# Substitution Problems for a Minibinder Against a Copper-Transporting P-Type ATPase

The target is a copper-transporting P-type ATPase, possibly one domain of it.

Target sequence: MYTILMKHIDPVCGMVVKEETAKGTYEYKGTTYYFCSESCLNAFKADPEKYLKEGPMGHMPQEEK

Starting binder: SVDYERVARRANELLEENEEFLNRLLEIESEEEARMKARAFHRRLVVRIMREFAPEDEEDRKELHRFAMYFFASEMRDFMEQWRRKNS

Predicted starting complex, target first:
């Protein structure tokens, strides 16, 4: 049986974060965000609007040709 | 701008809606065939995300496409890991 692993995106660094292994969570304006590290969690908590406005800042891998 | 958490939640829902199909793909005995069919499935979900969110801004559309491809590459990796575990 295939197990679907619920995934989110760290709003600070842009990494895919599995819900079960996230290093932290933080609720902001009704949305729960998941983080790959305490560093990203703390950065987001200090200025959530910065990261939500800017997006994950291009840390996502480019598609291979 | 792109709401990445909302997109991720929708992608999770689409995967859940297709759980039975994914279970059938997991039963494929050839690694090459399983990989090909899983990739095709995940690419169809990328197309579905692009159609559902349909951002009007060109840069938002490019960013959404990059994200969707990235997200489903992670899904593809998880699928192949479970496939190998079943077939080892």
């Amino acid at each position: 049986m295939y197990t679907i692993l619920m995934k989110h995106i760290d709003p600070v660094c842009g990494m895919v974060v599995k819900e079960e292994t996230a290093k932290g969570t933080y609720e902001y304006k009704g949305t729960t965000y998941y983080f790959c590290s305490e560093s990203c969690l703390n950065a987001f908590k200090a200025d959530p609007e910065k990261y939500l406005k800017e997006g994950p800042m291009g840390h996502m891998p480019q598609e291979e040709k | 701008s792109v709401d990445y958490e909302r997109v991720a939640r929708r992608a999770n829902e689409l995967l859940e809606e297709n759980e039975e199909f994914l279970n059938r793909l997991l039963e494929i005995e050839s690694e090459e065939e399983a990989r090909m069919k899983a990739r095709a499935f995940h690419r169809r979900l990328v197309v579905r995300i692009m159609r559902e969110f349909a951002p009007e801004d060109e840069e938002d559309r490019k960013e959404l496409h990059r994200f969707a491809m990235y997200f489903f590459a992670s899904e593809m990796r998880d699928f192949m890991e479970q496939w190998r575990r079943k077939n080892s």

All structures and binding effects described here are computed predictions, not laboratory results.

## E16A and Y70E

Problem: The starting design is the reference. A candidate changes E to A at position 16 and Y to E at position 70. In binder helix 1, E16 packs against target M6. In helix 3, Y70 lies against target I9, V16, M60 and P61, and its side chain hydrogen-bonds to the backbone of V16. Does the candidate gain or lose predicted affinity?

Solution: It loses affinity, by a large predicted margin, and the reference stands. The model finds no reliable placement for the variant, so its new contacts cannot be read. A likely factor is the negative charge placed where an aromatic ring met mostly nonpolar residues, though E16A came along too.

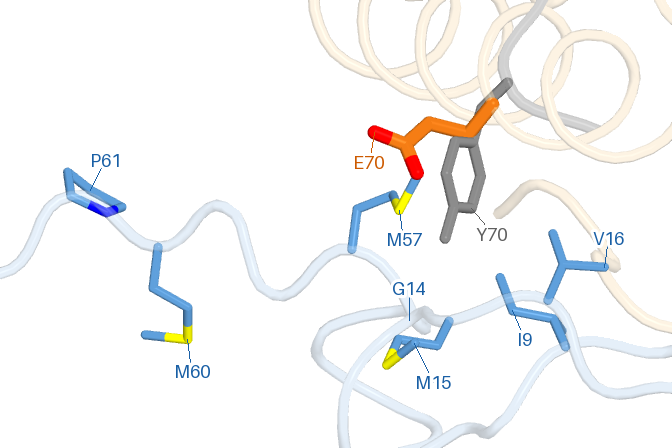
Close-up of Y70E, old side chain gray, new one orange, with target residues including I9, V16, M60 and P61 in blue. In every panel, a dashed line is a polar contact in that particular model; only those that persist from model to model count as bonds in the text.

## E63R

Problem: A candidate changes E to R at position 63, in helix 3. E63 has no steady contact with the target. Pick the right word for the predicted binding: stronger or weaker?

Solution: Neither; the two are predicted to be about equal, and the reference stays. R63 only grazes target M57. A side chain that trades no contact for a marginal one probably has little to offer either way.

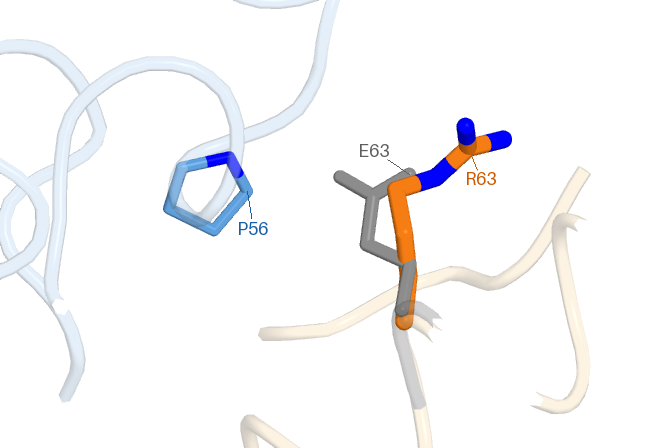
Close-up of E63R, with target residue P56.

## L22Q, H65M and D78Y

Problem: Three substitutions arrive together: L to Q at position 22, H to M at 65 and D to Y at 78. L22, in helix 1, packs on target Y2 and I4. H65 touches nothing steadily. D78, in helix 3, forms salt bridges with target K7 and K18. Could this candidate weaken the interaction?

Solution: Yes, the prediction is much weaker binding, and the reference is kept. The variant has no dependable modelled pose. Losing the negative charge that faces two lysines is a plausible cause, but L22Q also puts a polar group in a nonpolar contact, and the trial cannot separate them.

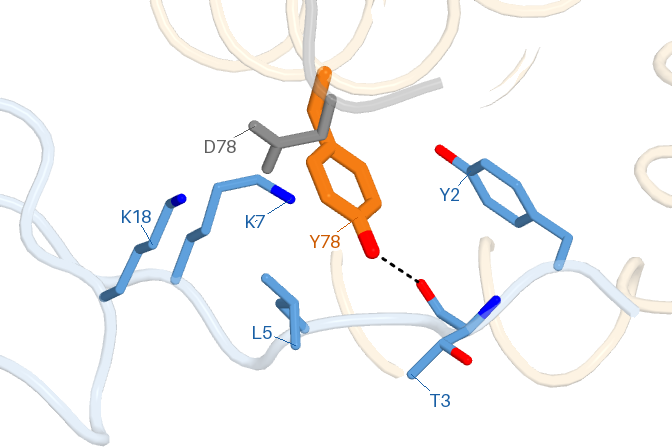
Close-up of D78Y, with target residues including Y2, K7 and K18.

## E5K and E75L

Problem: A candidate changes E to K at position 5 and E to L at position 75. E5, in helix 1, hydrogen-bonds to target H8 and packs on H8 and T31. E75, in helix 3, packs on target K7 and forms a salt bridge with it. Does predicted affinity rise or fall?

Solution: It falls, plainly, and the reference is unchanged. No trustworthy pose emerges to show what K5 and L75 do. The pair removes two acids from a surface that includes K7, so lost charge pairing is a reasonable inference, with the blame shared.

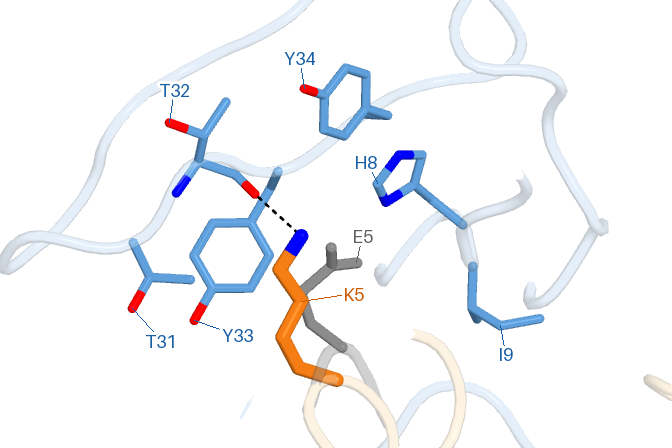
Close-up of E5K, with target residues including H8, T31 and Y33.

## E16D and L22R

Problem: Both substitutions fall in helix 1: E to D at position 16 and L to R at position 22. E16 packs on target M6, and L22 on target Y2 and I4. Is the candidate's predicted binding stronger or weaker?

Solution: Weaker, by a wide predicted margin; the reference remains. Again the model cannot place the variant with confidence. R22 brings a positive charge to a spot where leucine met I4 and Y2, which probably costs binding, though the shorter acid at 16 may contribute.

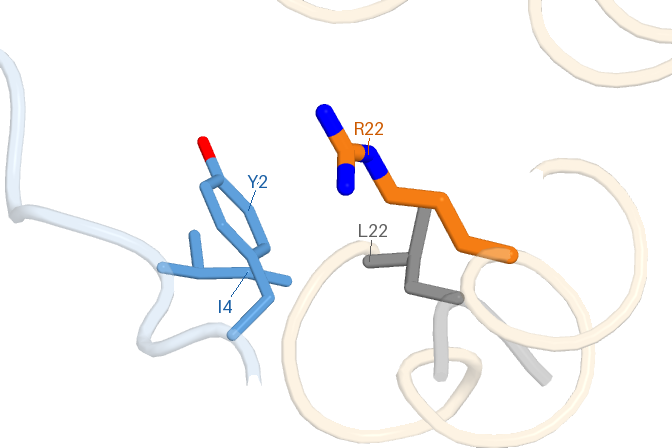
Close-up of L22R, with target residues Y2 and I4.

## Y70R and Q82A

Problem: Two helix 3 residues change: Y to R at position 70 and Q to A at position 82. Y70 has the contacts with I9, V16, M60 and P61 described earlier. Q82 packs on target Y2 and T3, and its side chain hydrogen-bonds to the backbone of T3. Could this pair weaken the interaction?

Solution: Yes, it is predicted to bind less well, and the reference stays. R70 still packs on V16 and its side chain hydrogen-bonds to the backbones of M60 and P61, but its contact with I9 is gone. A82 keeps Y2 and loses T3. S74 gains hydrogen bonds to K7, while L22 loses I4. The new polar contacts apparently do not repay what the pair gives up.

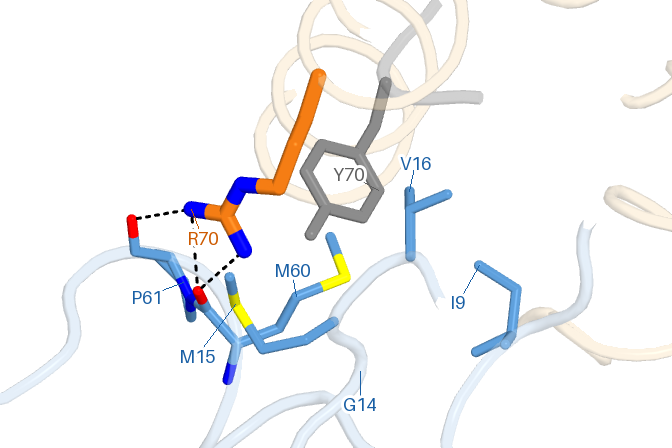
Close-up of Y70R, with target residues including I9, V16, M60 and P61.

## R9Y

Problem: One substitution, R to Y at position 9 in helix 1. R9 makes only slight contact with target H8 and T32. Does the candidate gain or lose predicted affinity?

Solution: It loses affinity, and the reference holds. Y9 finds no steady partner. Elsewhere, E5 packs on Y33 rather than H8, E75 gains a hydrogen bond to Y2, E16 lets go of M6 and L22 of I4. Those last two losses may account for the drop, but the contacts do not show why a change at position 9 causes them.

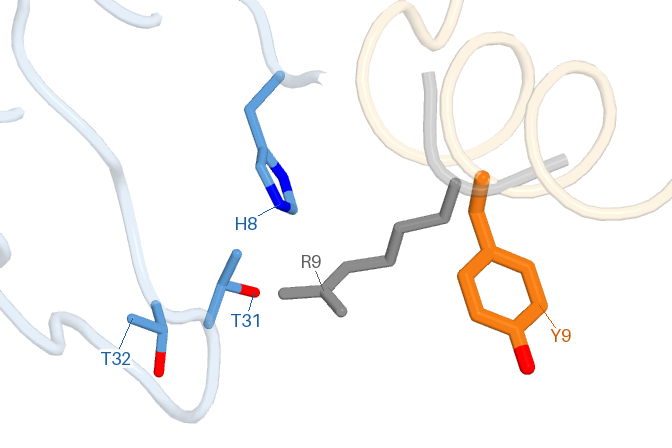
Close-up of R9Y, with target residues H8, T31 and T32.

## S1D and N12R

Problem: A candidate changes S to D at position 1, in the leading loop, and N to R at position 12, in helix 1. S1 just brushes target L52. N12 packs on target M6, and its side chain hydrogen-bonds to the backbone of K7. Which word fits the predicted binding, stronger or weaker?

Solution: Weaker, and heavily so; the reference is retained. The variant's pose is too uncertain to interpret. R12 is larger than asparagine and brings positive charge close to the lysine K7, a likely source of trouble, although S1D is not ruled out.

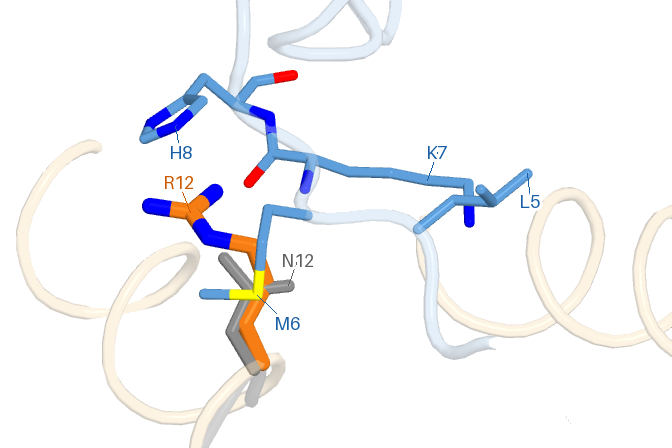
Close-up of N12R, laid onto the earlier design's pose, with target residues L5, M6, K7 and H8.

## Y4K and R9L

Problem: In helix 1, Y becomes K at position 4 and R becomes L at position 9. Y4 packs on target P56 and M60; R9 has its slight contact with H8 and T32. Could these changes weaken the interaction?

Solution: Yes, the predicted loss is large, and the reference is not replaced. No firm pose is available. K4 gives up the aromatic ring that lay against P56 and M60, probably a real cost, but R9L shares the trial.

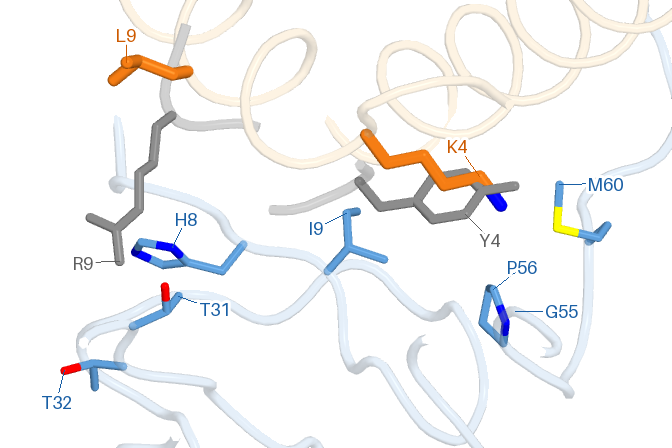
Close-up of Y4K and R9L, with target residues including H8, T32, P56 and M60.

## F67I

Problem: A single substitution, F to I at position 67 in helix 3. F67 packs on target I9 and M60. Does the candidate gain or lose predicted affinity?

Solution: It gains affinity, by a large predicted margin, and becomes the new reference. I67 keeps I9 and drops M60; Y70 also leaves M60, while A8 picks up H8. The smaller side chain may let the nonpolar contact with I9 fit better, but the contact changes alone do not explain so large a gain.

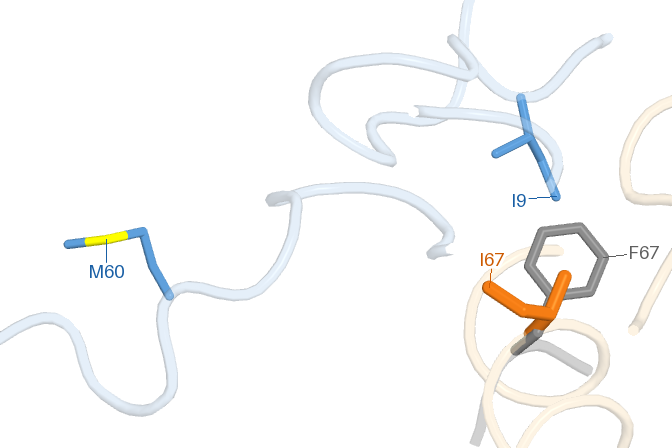
Close-up of F67I, with target residues I9 and M60.

## L22I, D57S and E63R

Problem: Onto the I67 reference go L to I at position 22, D to S at 57 and E to R at 63. L22 packs on target Y2 and I4. D57, in a loop, has no steady contact. E63 now grazes target P56. Is the predicted binding stronger or weaker?

Solution: Stronger, and the triple variant becomes the reference. I22 keeps Y2 but not I4, and S57 still touches nothing steadily. R63 packs on G55, and its side chain hydrogen-bonds to the backbone of E54. A8 and F71 gain I9, and I67 gains P56. The new polar contact at 63 is a plausible contributor, but nothing here isolates it.

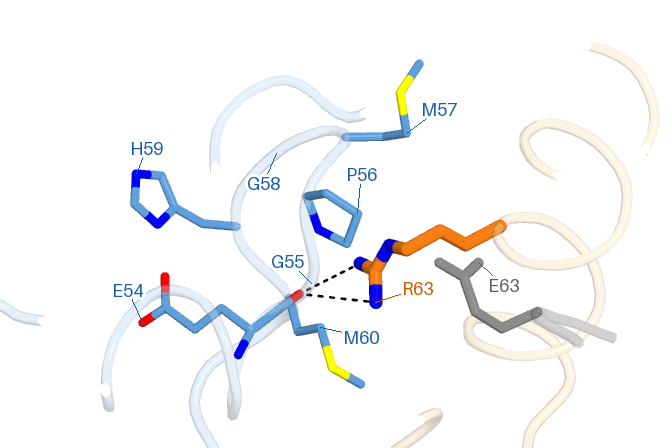
Close-up of E63R, with target residues including E54, G55 and P56.

## Y70N and S74E

Problem: Two helix 3 substitutions: Y to N at position 70 and S to E at position 74. In the current reference, Y70 merely skims target G14 and V16, while S74 packs on K7 and V16. Could the change weaken the interaction?

Solution: Unlikely; it is predicted to strengthen it, and the candidate becomes the reference. N70 still skims V16. E74 keeps both K7 and V16, and I67 loses P56. A negative side chain beside the lysine K7 is chemically favorable and may help, though the two substitutions are not tested apart.

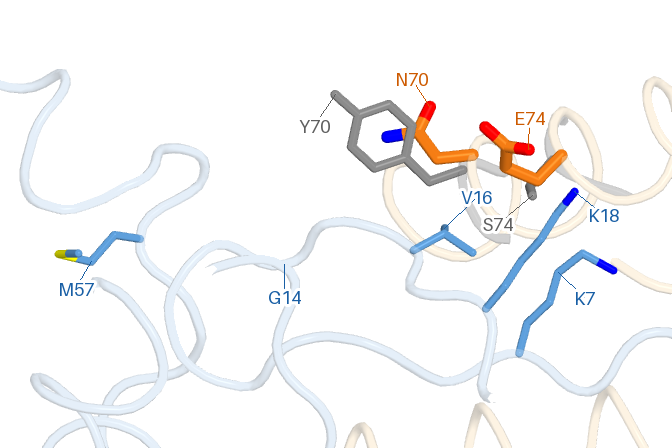
Close-up of S74E and Y70N, with target residues including K7, G14 and V16.

## Y4I, R9S and I22Y

Problem: Three helix 1 positions change: Y to I at 4, R to S at 9 and I to Y at 22. Y4 now packs on target I9 and P56, R9 touches nothing steadily, and I22 packs on Y2. Does predicted affinity rise or fall?

Solution: It falls, and the reference stays. I4 keeps I9 and P56 and adds P11; Y22 keeps Y2; S9 has no steady contact. Yet S1 loses its side-chain hydrogen bonds to the backbones of L52 and K53, and A8 loses H8. Those losses may outweigh the added packing; which substitution causes them is unclear.

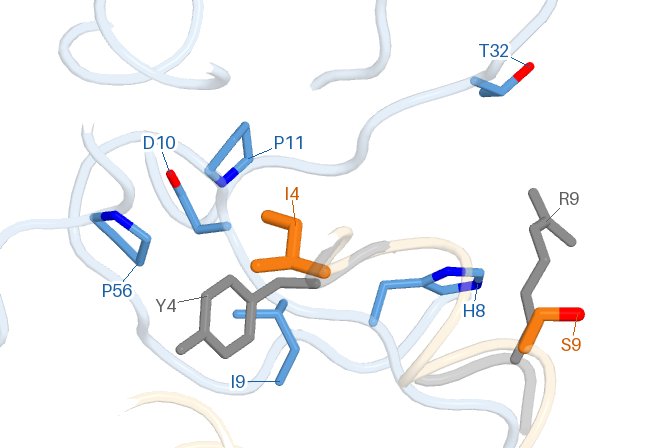
Close-up of Y4I and R9S, with target residues including I9, P11, T32 and P56.

## E19D and N70E

Problem: A candidate changes E to D at position 19, in helix 1, and N to E at position 70. E19 packs on target I4, and N70 only skims V16. Is its predicted binding stronger or weaker?

Solution: Neither; it is predicted to be about equal, and the reference is kept. The shorter D19 leaves I4 and just reaches Y2. E70 skims G14 and V16, and D78 gains L5. Position 70 now sits at the margin of the contact, which may be why a charge is tolerated there.

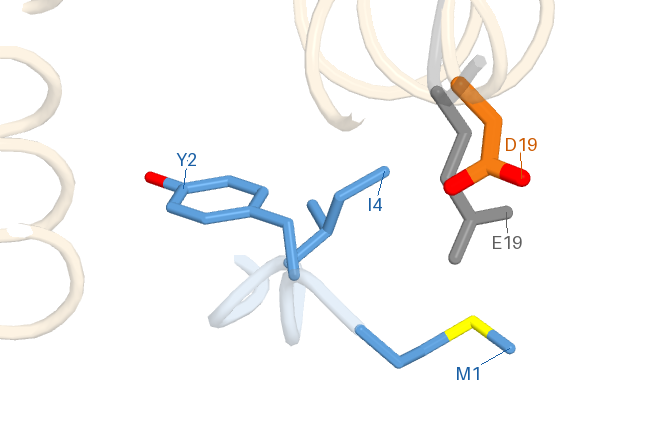
Close-up of E19D, with target residues M1, Y2 and I4.

## Y4R

Problem: Position 4 is tested alone, Y to R, with Y4 packing on target I9 and P56. Could this weaken the interaction?

Solution: Yes, it is predicted to do so, and the reference remains. R4 keeps both partners, and its side chain adds a hydrogen bond to the backbone of P11. But S1 loses its hydrogen bond to the L52 backbone, R63 loses the one to E54, and E5 no longer packs on T31. Losing the aromatic ring probably costs more than the new hydrogen bond returns.

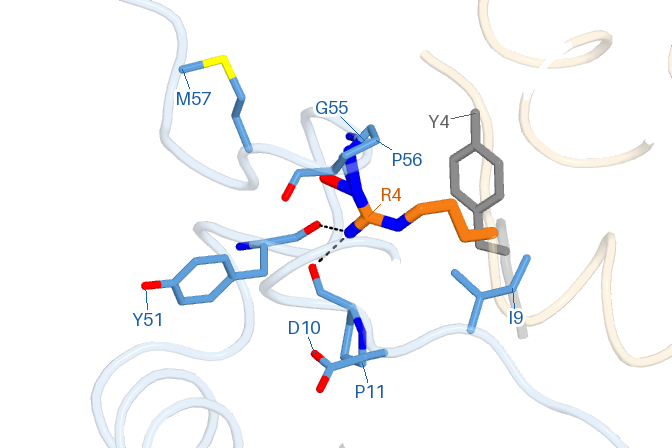
Close-up of Y4R, with target residues including I9, P11 and P56.

## A8L, N23H and D78E

Problem: A candidate changes A to L at position 8, N to H at 23 and D to E at 78. A8 packs on target H8 and I9. N23 packs on M1, and its side chain hydrogen-bonds to the backbone of Y2. D78 holds salt bridges with K7 and K18. Does the candidate gain or lose predicted affinity?

Solution: It loses a great deal, and the reference stands. The model offers no confident placement. D78E preserves the negative charge, so charge loss is not the explanation; leucine's extra bulk at position 8 may be part of it, but the trial cannot say.

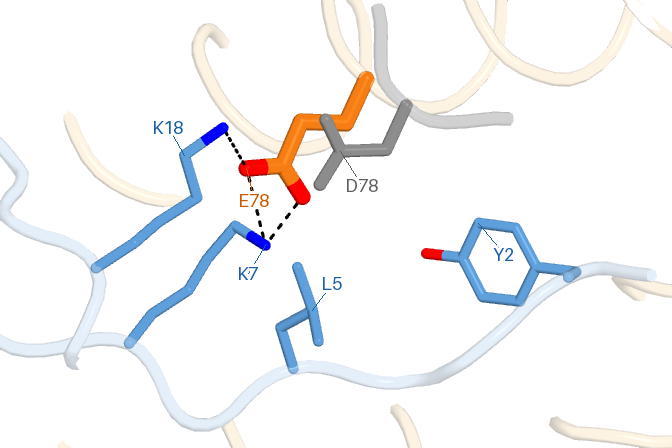
Close-up of D78E, with target residues Y2, L5, K7 and K18.

## E5L, L15K and E75I

Problem: Here E becomes L at position 5, L becomes K at 15 and E becomes I at 75. E5 hydrogen-bonds to target H8 and packs on T31 and Y33. L15, in helix 1, packs on I4. E75 hydrogen-bonds to Y2 and forms a salt bridge with K7. Is predicted binding stronger or weaker?

Solution: Much weaker, and the reference is unchanged. L5 keeps only T31, K15 swaps I4 for Y2, and I75 packs on K7 without a salt bridge. F79 also loses its backbone hydrogen bond to Y2. Removing two acids and adding a lysine probably suits this lysine-bearing surface poorly, with no single change to blame.

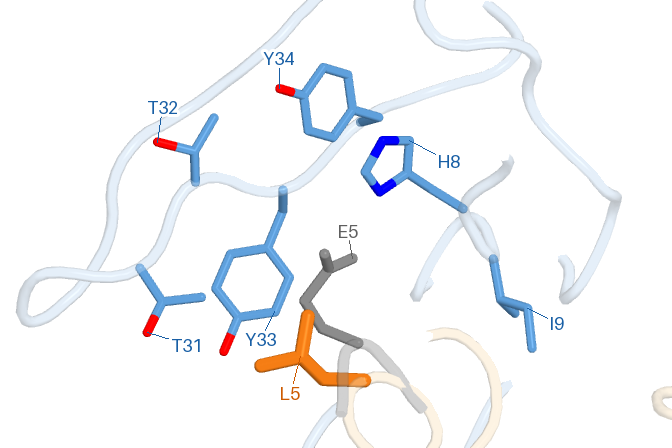
Close-up of E5L, with target residues including H8, T31 and Y33.

## The Best Design

The overall best is the design carrying L22I, D57S, E63R, F67I, Y70N and S74E, predicted to bind far better than the starting one.

Final binder: SVDYERVARRANELLEENEEFINRLLEIESEEEARMKARAFHRRLVVRIMREFAPESEEDRKRLHRIAMNFFAEEMRDFMEQWRRKNS

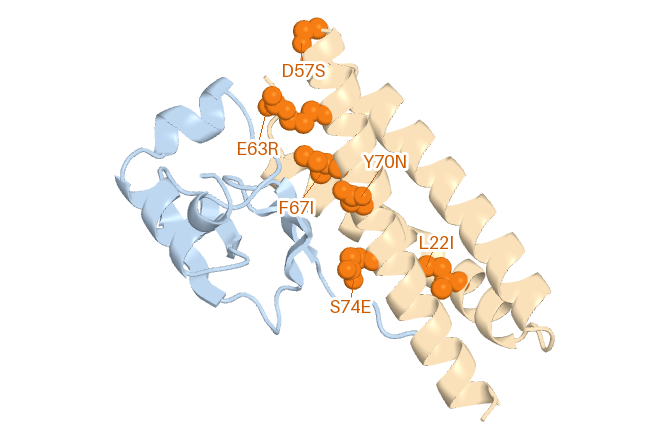
The whole final complex, target pale blue and binder pale orange, with side chains that differ from the start as orange spheres.

## What This Target Wants from a Binder

The predictions favor a binder with two helices that divide the work. In helix 1, positions 15 and 22 lie against I4 and Y2 and favor nonpolar side chains; polar or charged replacements appear only in losing combinations. Position 4 favors tyrosine: lysine, isoleucine and arginine all accompany losses, and arginine does so alone.

In helix 3, isoleucine at position 67 against I9 is the clearest single improvement. Acids at 75 and 78 face K7 and K18, and E5 reaches H8; replacing these acids with neutral or positive residues goes with weaker predictions, always in combinations. Glutamate at 74 looks suitable beside K7, though it was tested only together with Y70N.

Side chains that hydrogen-bond to the target's backbone, namely S1, N12, N23, Q82 and R63, also seem worth keeping. Arginine at 63 does nothing notable in the starting design, so its value may depend on the surrounding interface. Position 70 is similar: replacing tyrosine accompanies losses at first, but asparagine and glutamate are both acceptable once the contact there has become marginal.

The predictions advise against positive charge near K7, charge within the nonpolar contacts, and assuming that a quiet position is free to change: R9 has little contact, yet R9Y alone is predicted to weaken binding.